# Mutating a nanobody against a bacterial nucleotidyltransferase domain-containing protein

The target is a nucleotidyltransferase domain-containing protein from bacteria: MGSLDQATLSADERTVLERFVDTLHLRLGDELDAVWLFGSRARGERVTALSDVDVLVIAKDATWSGSTRIHEALHDVAHEVALSKVAWAFSVHVHDSSWIDQRRAIESFFVAEVDRDHIDLTPA

The starting nanobody, numbered sequentially along its chain: EVQLVESGGGLVQAGGSLRLSCVASGITFSGFYLAWYRQPPGNERDWVATIFKDYTDYADSVKGRFTVSRDNAKNTLYLQMNSLEPEDTATYYCWDKFNHIWGQGTLVTVSS

Modelled complex:
Amino acid sequence: MGSLDQATLSADERTVLERFVDTLHLRLGDELDAVWLFGSRARGERVTALSDVDVLVIAKDATWSGSTRIHEALHDVAHEVALSKVAWAFSVHVHDSSWIDQRRAIESFFVAEVDRDHIDLTPA
Amino acid sequence: EVQLVESGGGLVQAGGSLRLSCVASGITFSGFYLAWYRQPPGNERDWVATIFKDYTDYADSVKGRFTVSRDNAKNTLYLQMNSLEPEDTATYYCWDKFNHIWGQGTLVTVSS
Repeated sequence: MGSLDQATLSADERTVLERFVDTLHLRLGDELDAVWLFGSRARGERVTALSDVDVLVIAKDATWSGSTRIHEALHDVAHEVALSKVAWAFSVHVHDSSWIDQRRAIESFFVAEVDRDHIDLTPA
Repeated sequence: EVQLVESGGGLVQAGGSLRLSCVASGITFSGFYLAWYRQPPGNERDWVATIFKDYTDYADSVKGRFTVSRDNAKNTLYLQMNSLEPEDTATYYCWDKFNHIWGQGTLVTVSS
């Protein structure tokens, strides 16, 4: 399991991220397949104004409705701890496993980067 | 194909007002999760405002002067900018956070 200690996250970003993962676990249960932090933050790179907190959520329901509920969870947790502005720095990508498998099959840059660099946050 | 097109930028005197529009094409605004960003000349892109469902929020530098709104019937996001200052000079971009799509930008120049 990758460690958030390697990521370049502020204390507030870490708080929101951890609560987001916990809330996804609670609300989605078996419908949640994975939650991965990826991108420059997961690689431990220096934070710039353009570097978002990139999160991939792999869920069985990646429809508009399912994606909406996942985005709502992020904002709910940030609001609960008075860190709503921190949530705006997050870039959440929601896909199902078949979309991911298809992108692996064609060796897309997106999935290759994620598979190489991610920190696995998926609840046990 | 989903595209976002910004408009309404231009030259305005300090203290003036502009309203920017961002029109989505190719889909209905899936896009209840929308944001405005701006990139001042020679600088990095900065967050300006976000609208998600009933939530709106603003960068401290624009709070009280800028208002984000939307018209779902027209698939249009608006940014009303009042009391403009030279520091507001930037290219303004619309961002669909759901689909991860940027518009091409509209330039706002505020002169004193």

All structures and effects on binding here are a prediction model's best guesses, not measurements.

## The CDR loops and the target's helices

Round 1. How would you describe the impact of Y33W+F98Q on the starting design's binding?

Result: Negligible, the model predicts, so the starting design remains the baseline. In CDR1, Y33 lies against the target's H71, H75 and W88 and hydrogen bonds to H75. Tryptophan gives up that bond and meets target L74, A87 and W88. In CDR3, Q98 replaces an aromatic ring with hydrogen bonds to the target's S67, T68 and W64 backbone. Gains and losses may cancel.

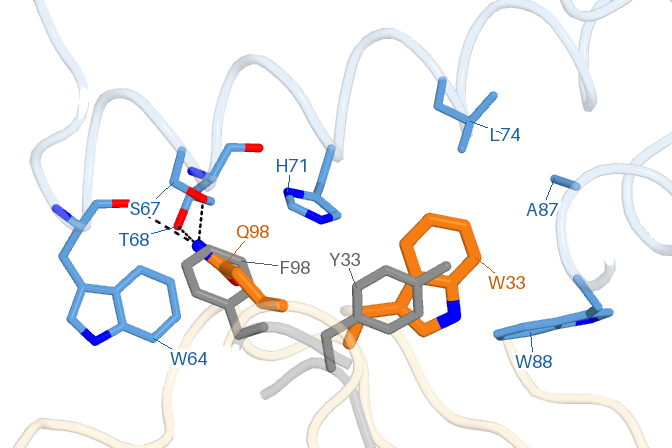
Y33W+F98Q near target W64, H71 and W88, with old side chains gray, new ones orange and target residues blue. In every panel, a dashed line is a polar contact in that particular model; some don't hold up in repeat predictions, and the text doesn't count them.

Round 2. Is the D57V+H100I variant worse at binding than the baseline?

Result: Yes, it is predicted to be worse. In the baseline, CDR2's D57 forms a salt bridge with target K85 and a hydrogen bond to W88, while CDR3's H100 bonds to the backbone of target V92. Valine and isoleucine side chains can make no such bonds. That may explain the drop, but the variant's placement is uncertain.

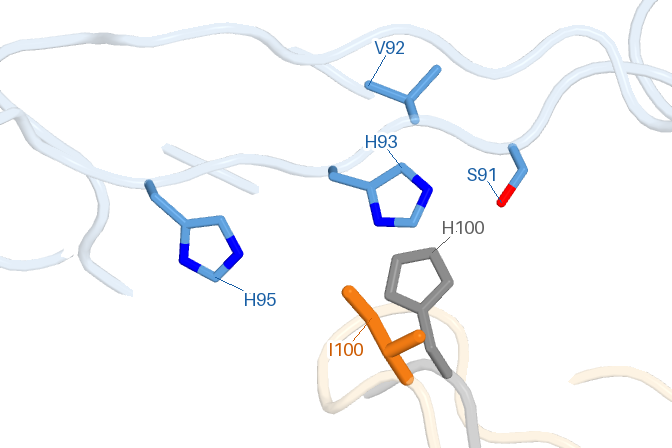
H100I beside target S91, V92 and H93.

Round 3. Could Y33S+H100N weaken the interaction with the target?

Result: Yes, it is expected to weaken it. The model finds no reliable arrangement for this variant. Serine is probably too small to fill Y33's place among the target's rings, and asparagine may be a poor substitute for H100 against target H93.

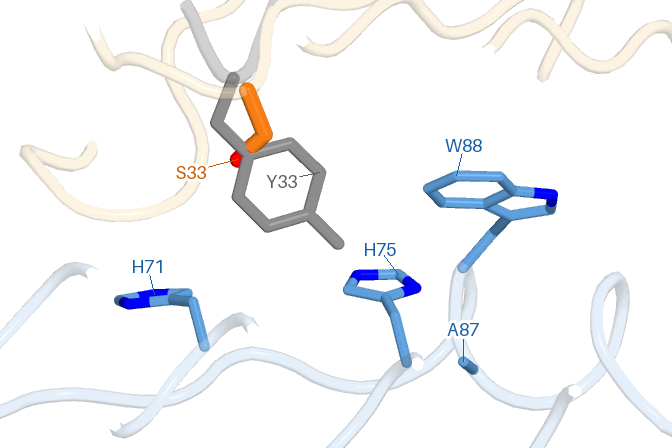
Y33S laid onto the earlier design's pose, near target H71, H75 and W88.

Round 4. In the computational model, does F32W+F98M tighten or loosen the complex?

Result: It tightens the modelled complex, and both mutations enter the baseline. CDR1's F32 has no consistent partner, whereas the larger tryptophan reaches target W64. Flexible M98 gives up phenylalanine's contact with that residue but still rests on the target's S67, T68 and H71. The pair may cover this helix better, though neither can take the credit alone.

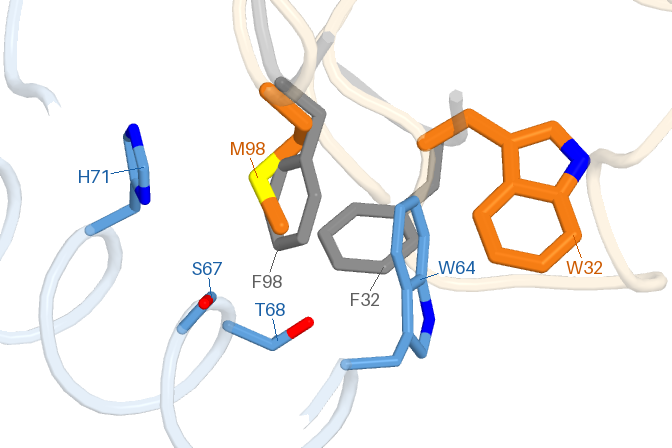
F32W+F98M beside target W64, S67, T68 and H71.

Round 5. What impact does W32A+D57L have on binding?

Result: Strongly negative, by the prediction. There is no trustworthy structure to inspect, but alanine is presumably too short to reach target W64 as W32 does. Leucine resembles aspartate in shape, yet offers no charge to target K85.

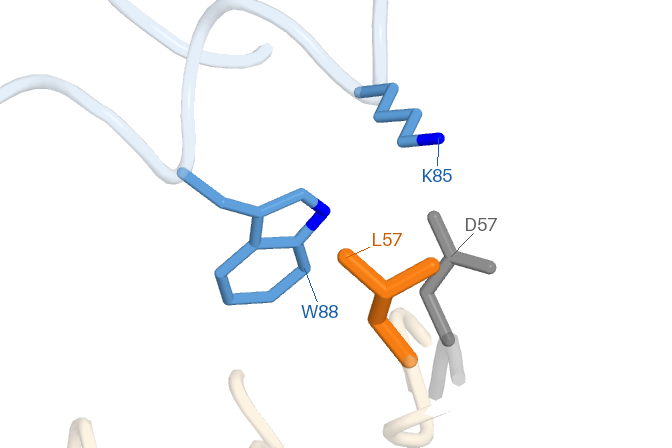
D57L next to target K85 and W88.

## The target's strand and the patch around W88

Round 6. Does N99F+H100Q bind worse than the baseline?

Result: Yes, its predicted binding is far worse. In CDR3, N99 has no lasting contact, but H100 sits against the target's S91 and H93 and hydrogen bonds to S91 and the V92 backbone. Glutamine is polar but lacks the ring, and phenylalanine adds bulk next door. Either could matter, since the model cannot place the variant with confidence.

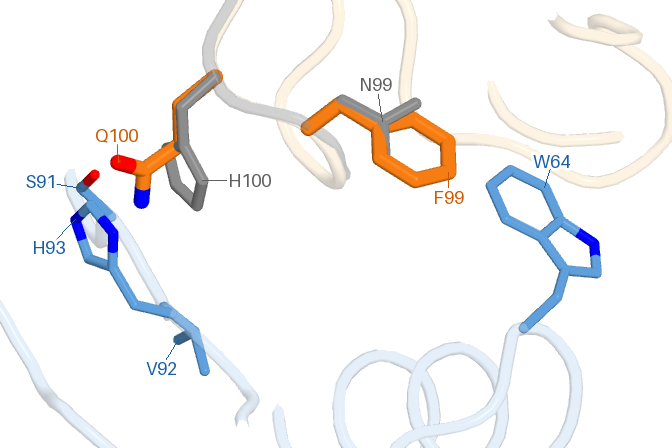
N99F+H100Q laid onto the earlier design's pose, near target W64, S91, V92 and H93.

Round 7. Could F29W+T50A weaken the interaction?

Result: Unlikely; the model expects it to strengthen, and both mutations are kept. CDR1's W29 grazes target W64, where F29 has no stable contact. CDR2's A50 meets target W88 just as threonine does. Nearby, the binder's F52 gains target T68, and its Y55 gains target H75 and a hydrogen bond to D76, although binder E44 and M98 lose some contact. A smaller residue 50 may let CDR2 settle closer.

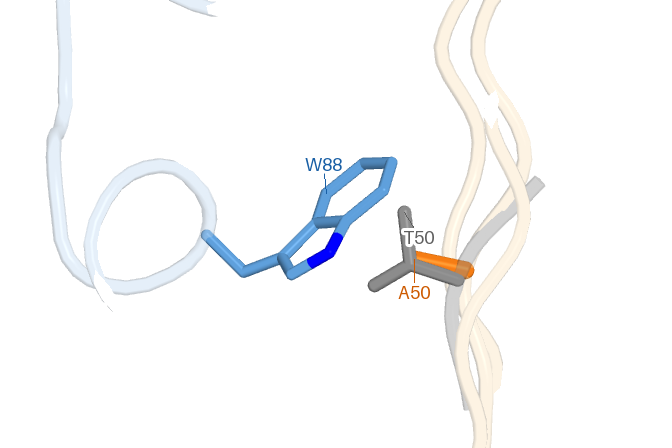
T50A beside target W88.

Round 8. Does Y33R+K53L tighten or loosen the modelled complex?

Result: It loosens it greatly in the model. R33 keeps tyrosine's partners and even adds hydrogen bonds to the backbone of target A87 and F90. CDR2's L53 still touches target E72 but cannot form lysine's salt bridge. The binder also loses D57's bridge to target K85 and H100's bond to target V92. The new bonds apparently cannot repay those losses.

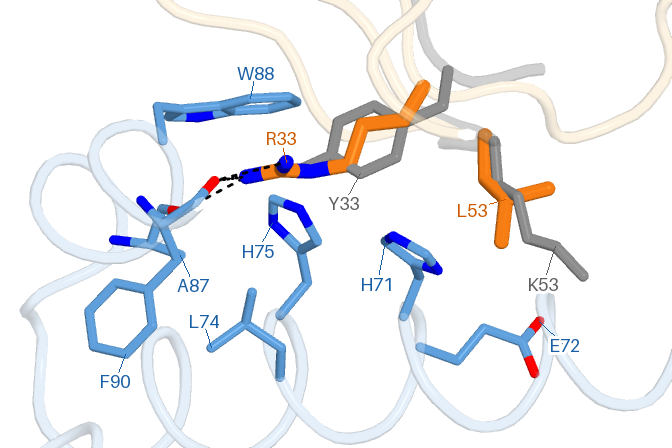
Y33R+K53L among target E72, H75, A87, W88 and F90.

Round 9. How would you describe the effect of Y33S+D57F on binding?

Result: Most likely very negative, according to the model. Both original residues lean on target W88, and D57 also pairs with target K85. Removing a ring on one side and swapping a charge for bulk on the other plausibly disrupts this patch, though the new contacts are unresolved.

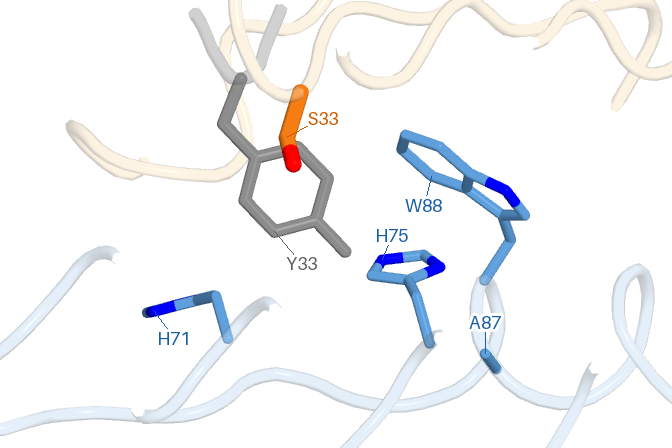
Y33S near target H71, H75 and W88.

Round 10. Is I51D+H100V a worse binder than the baseline?

Result: Yes, much worse in the prediction, which yields no dependable pose. Valine cannot reproduce H100's hydrogen bonds to the target's H93 and V92 backbone. CDR2's I51 only brushes target W88, but a charge at this hydrophobic position could disturb the nanobody's own packing.

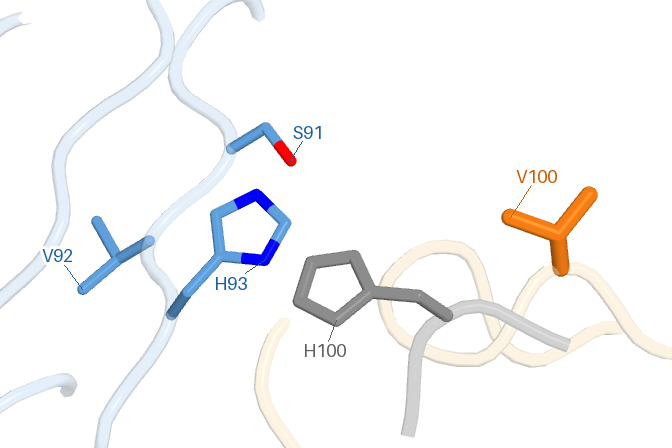
H100V beside target S91, V92 and H93.

Round 11. Might W95H weaken the interaction?

Result: Unlikely; it is predicted to strengthen it, and H95 joins the baseline. Neither side chain at this CDR3 position consistently touches the target. Elsewhere, framework D60 gains a salt bridge with target K85, and the binder's M98 regains target T68. The benefit appears indirect, and the contacts do not show how it arises.

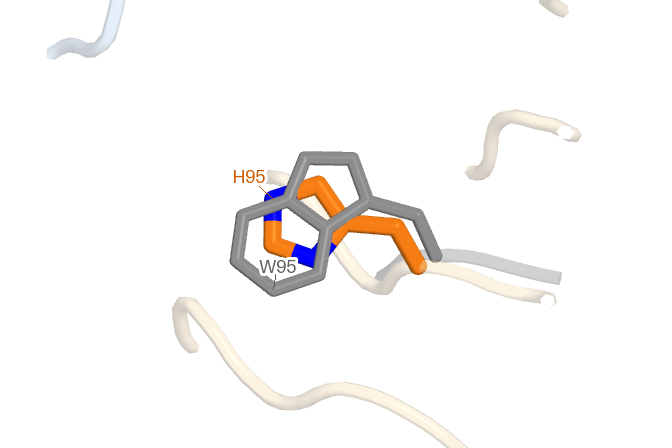
W95H, with no target residue close enough to be drawn.

## Along the CDR2 face and its neighbors

Round 12. In the model, does I27W+F52Y tighten or loosen the complex?

Result: It loosens the computed complex. CDR2's F52 nestles among the target's T68, H71, E72, H75 and W88. Tyrosine keeps only H75 and W88, perhaps because its hydroxyl fits poorly, and the binder's Y55 loses its contacts too. In CDR1, W27 forfeits isoleucine's contact with target W64, so either mutation may contribute.

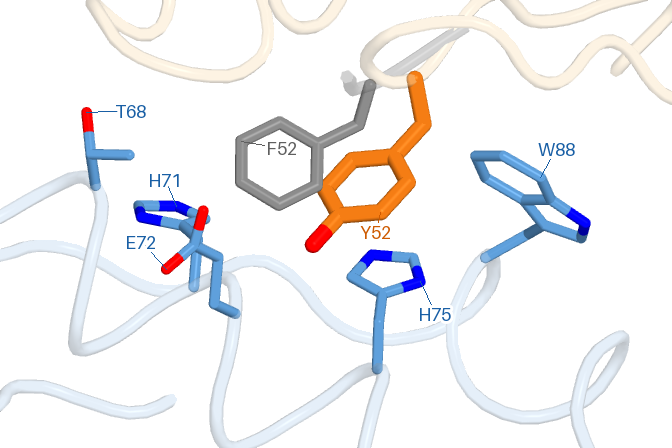
F52Y among target T68, H71, E72, H75 and W88.

Round 13. What is the impact of Y58F+H100P on binding?

Result: Sharply negative, the model suggests. Proline still touches target H93, but loses all of H100's hydrogen bonds to that strand. It has no hydrogen bond donor and restricts the loop's shape. In CDR2, Y58's backbone hydrogen bond to target K85 also fades to a glancing contact with F58.

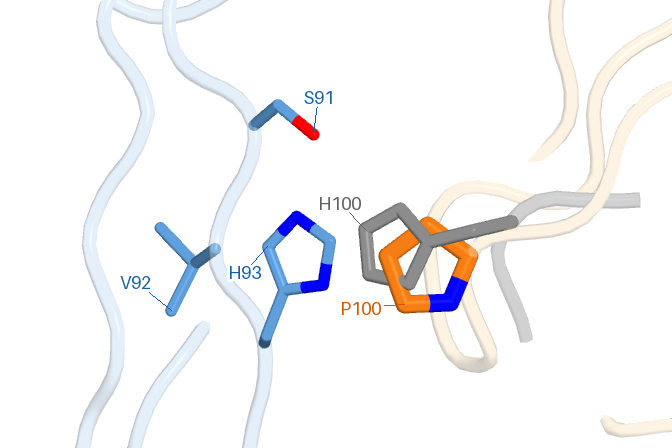
H100P next to target S91, V92 and H93.

Round 14. Is G31L+K53R worse at binding than the baseline?

Result: No, they are predicted to be comparable, and the baseline stands. Arginine preserves K53's salt bridge with target E72, suggesting that either positive side chain serves. In CDR1, G31 skims the target's W64 and T68, while the larger leucine finds no regular partner.

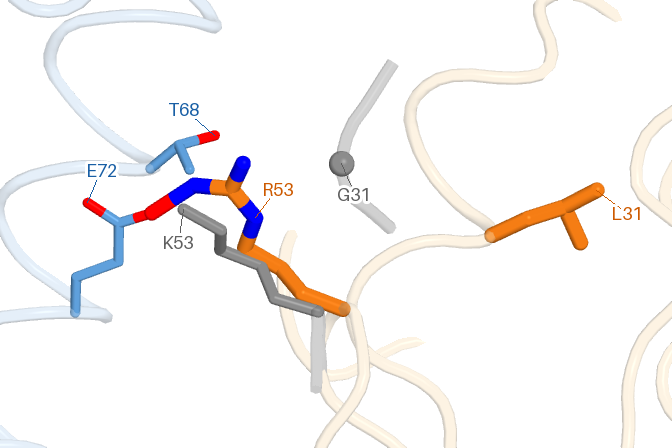
G31L+K53R near target T68 and E72.

Round 15. Could D57E weaken the interaction?

Result: Yes, the prediction is that it does. Glutamate keeps the negative charge and still lies against the target's K85 and W88, but loses the salt bridge and hydrogen bond. The binder's Y58 loses its backbone bond as well. One extra methylene seems to put the carboxylate out of position.

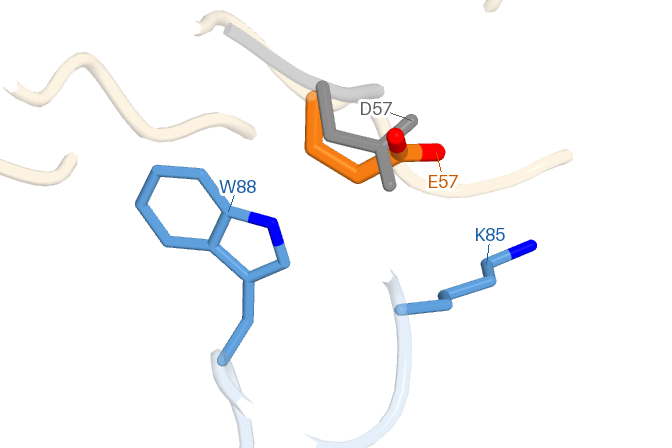
D57E beside target K85 and W88.

Round 16. Does G31M+Y58R tighten or loosen the complex in the model?

Result: Neither; modelled binding is about the same, so the pair is not kept. R58 retains the hydrogen bond to target K85, plausibly because that bond uses the backbone. M31 makes no lasting contact. The binder's W29 and W32 pick up target W64 as its I27 lets go, which may be an even trade.

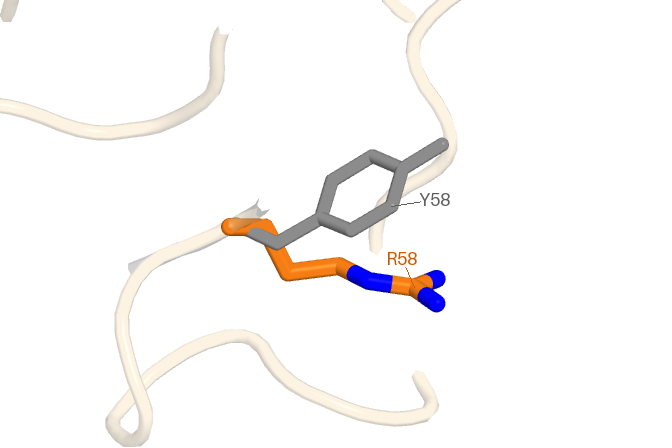
Y58R, with no target residue near enough to be drawn.

Round 17. How would you describe the impact of G31I+Y55R on binding?

Result: Positive, the model predicts, and both are carried forward. CDR2's R55 keeps tyrosine's packing against the target's H75 and W88, bonds to the H75 backbone, and turns a hydrogen bond with D76 into a salt bridge. A long chain with a positive tip suits rings bordered by an acid. I31 has no steady partner, but neighboring S30 and W32 now reach target W64, so both mutations may help.

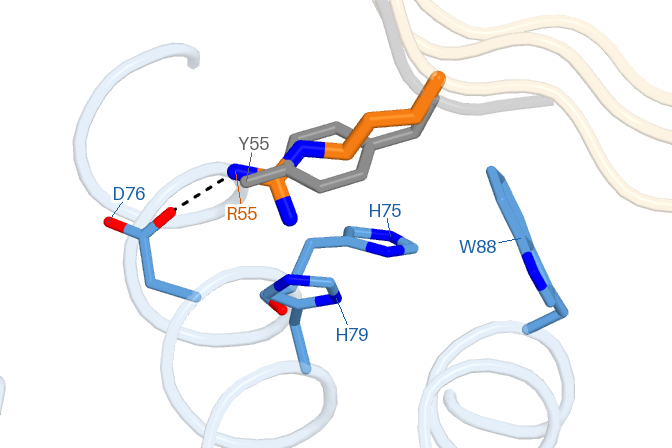
Y55R among target H75, D76, H79 and W88.

Round 18. Is D57E worse at binding than this updated baseline?

Result: Yes, it is again predicted to be worse. Glutamate touches the target's K85 and W88 without aspartate's polar bonds, and framework K63 now sits near the like charge of target K85. The repeat supports the idea that an acid here needs a particular length.

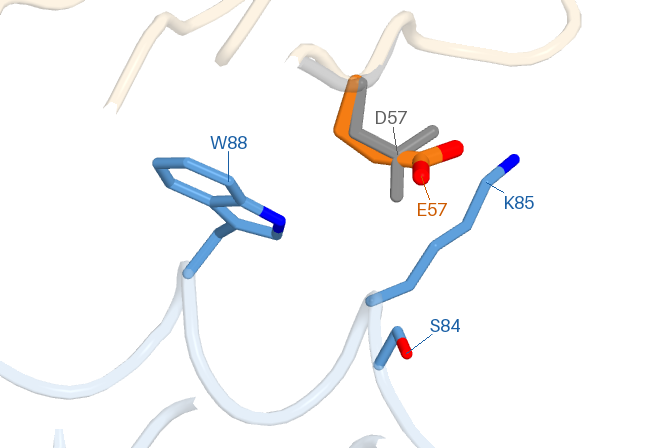
D57E near target S84, K85 and W88.

Round 19. Could R55S+D57G weaken the interaction?

Result: Unlikely; predicted binding stays similar, and the baseline is retained. The salt bridges to target D76 and K85 both vanish, leaving S55 against target W88 and G57 just brushing it. Meanwhile, framework Y37 gains a hydrogen bond to target D52, and framework D46 meets target L50. These may compensate, though they do not fully explain the tolerance.

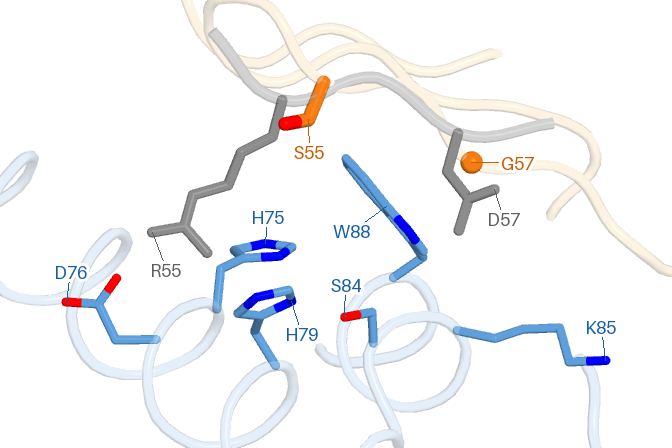
R55S+D57G near target H75, D76, K85 and W88.

## The whole interface

The best design carries F29W+G31I+F32W+T50A+Y55R+W95H+F98M and is predicted to bind far better than the start, with a confidently modelled interface.

Its sequence: EVQLVESGGGLVQAGGSLRLSCVASGITWSIWYLAWYRQPPGNERDWVAAIFKDRTDYADSVKGRFTVSRDNAKNTLYLQMNSLEPEDTATYYCHDKMNHIWGQGTLVTVSS

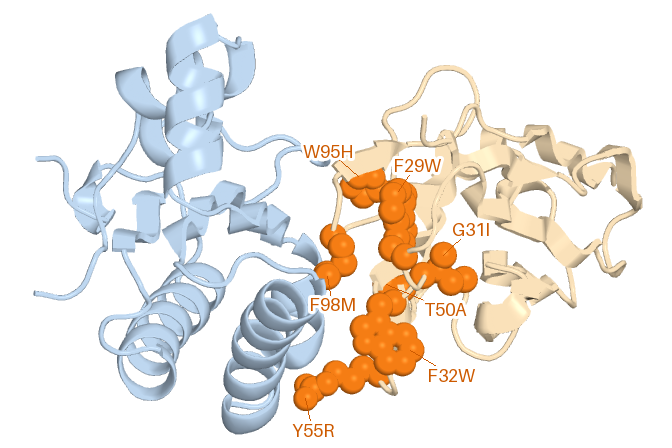
The final complex, with the target pale blue, the binder pale orange and side chains that differ from the start as orange spheres.

What does this target want from a binder? The predictions favor aromatic Y33 and F52 against the target's H71, H75 and W88, with framework W47 and a small A50 alongside. Tryptophans at binder positions 29 and 32 cover target W64, and M98 lies along the same helix. H95 appears to help indirectly.

Around that core, the predictions favor complementary charges: lysine or arginine at binder position 53 for target E72, R55 for target D76, and D57 and D60 for target K85. The bridges from 55 and 57 are not indispensable, since serine and glycine together are tolerated there. At the target's S91 to H93 strand, the favored partner is H100, which both packs and hydrogen bonds.

The model argues most directly against glutamate at binder position 57. Variants also fare worse with valine, leucine or phenylalanine there, serine or arginine at 33, tyrosine at 52, leucine at 53, or any replacement tried at 100, although each of these comes paired with another mutation.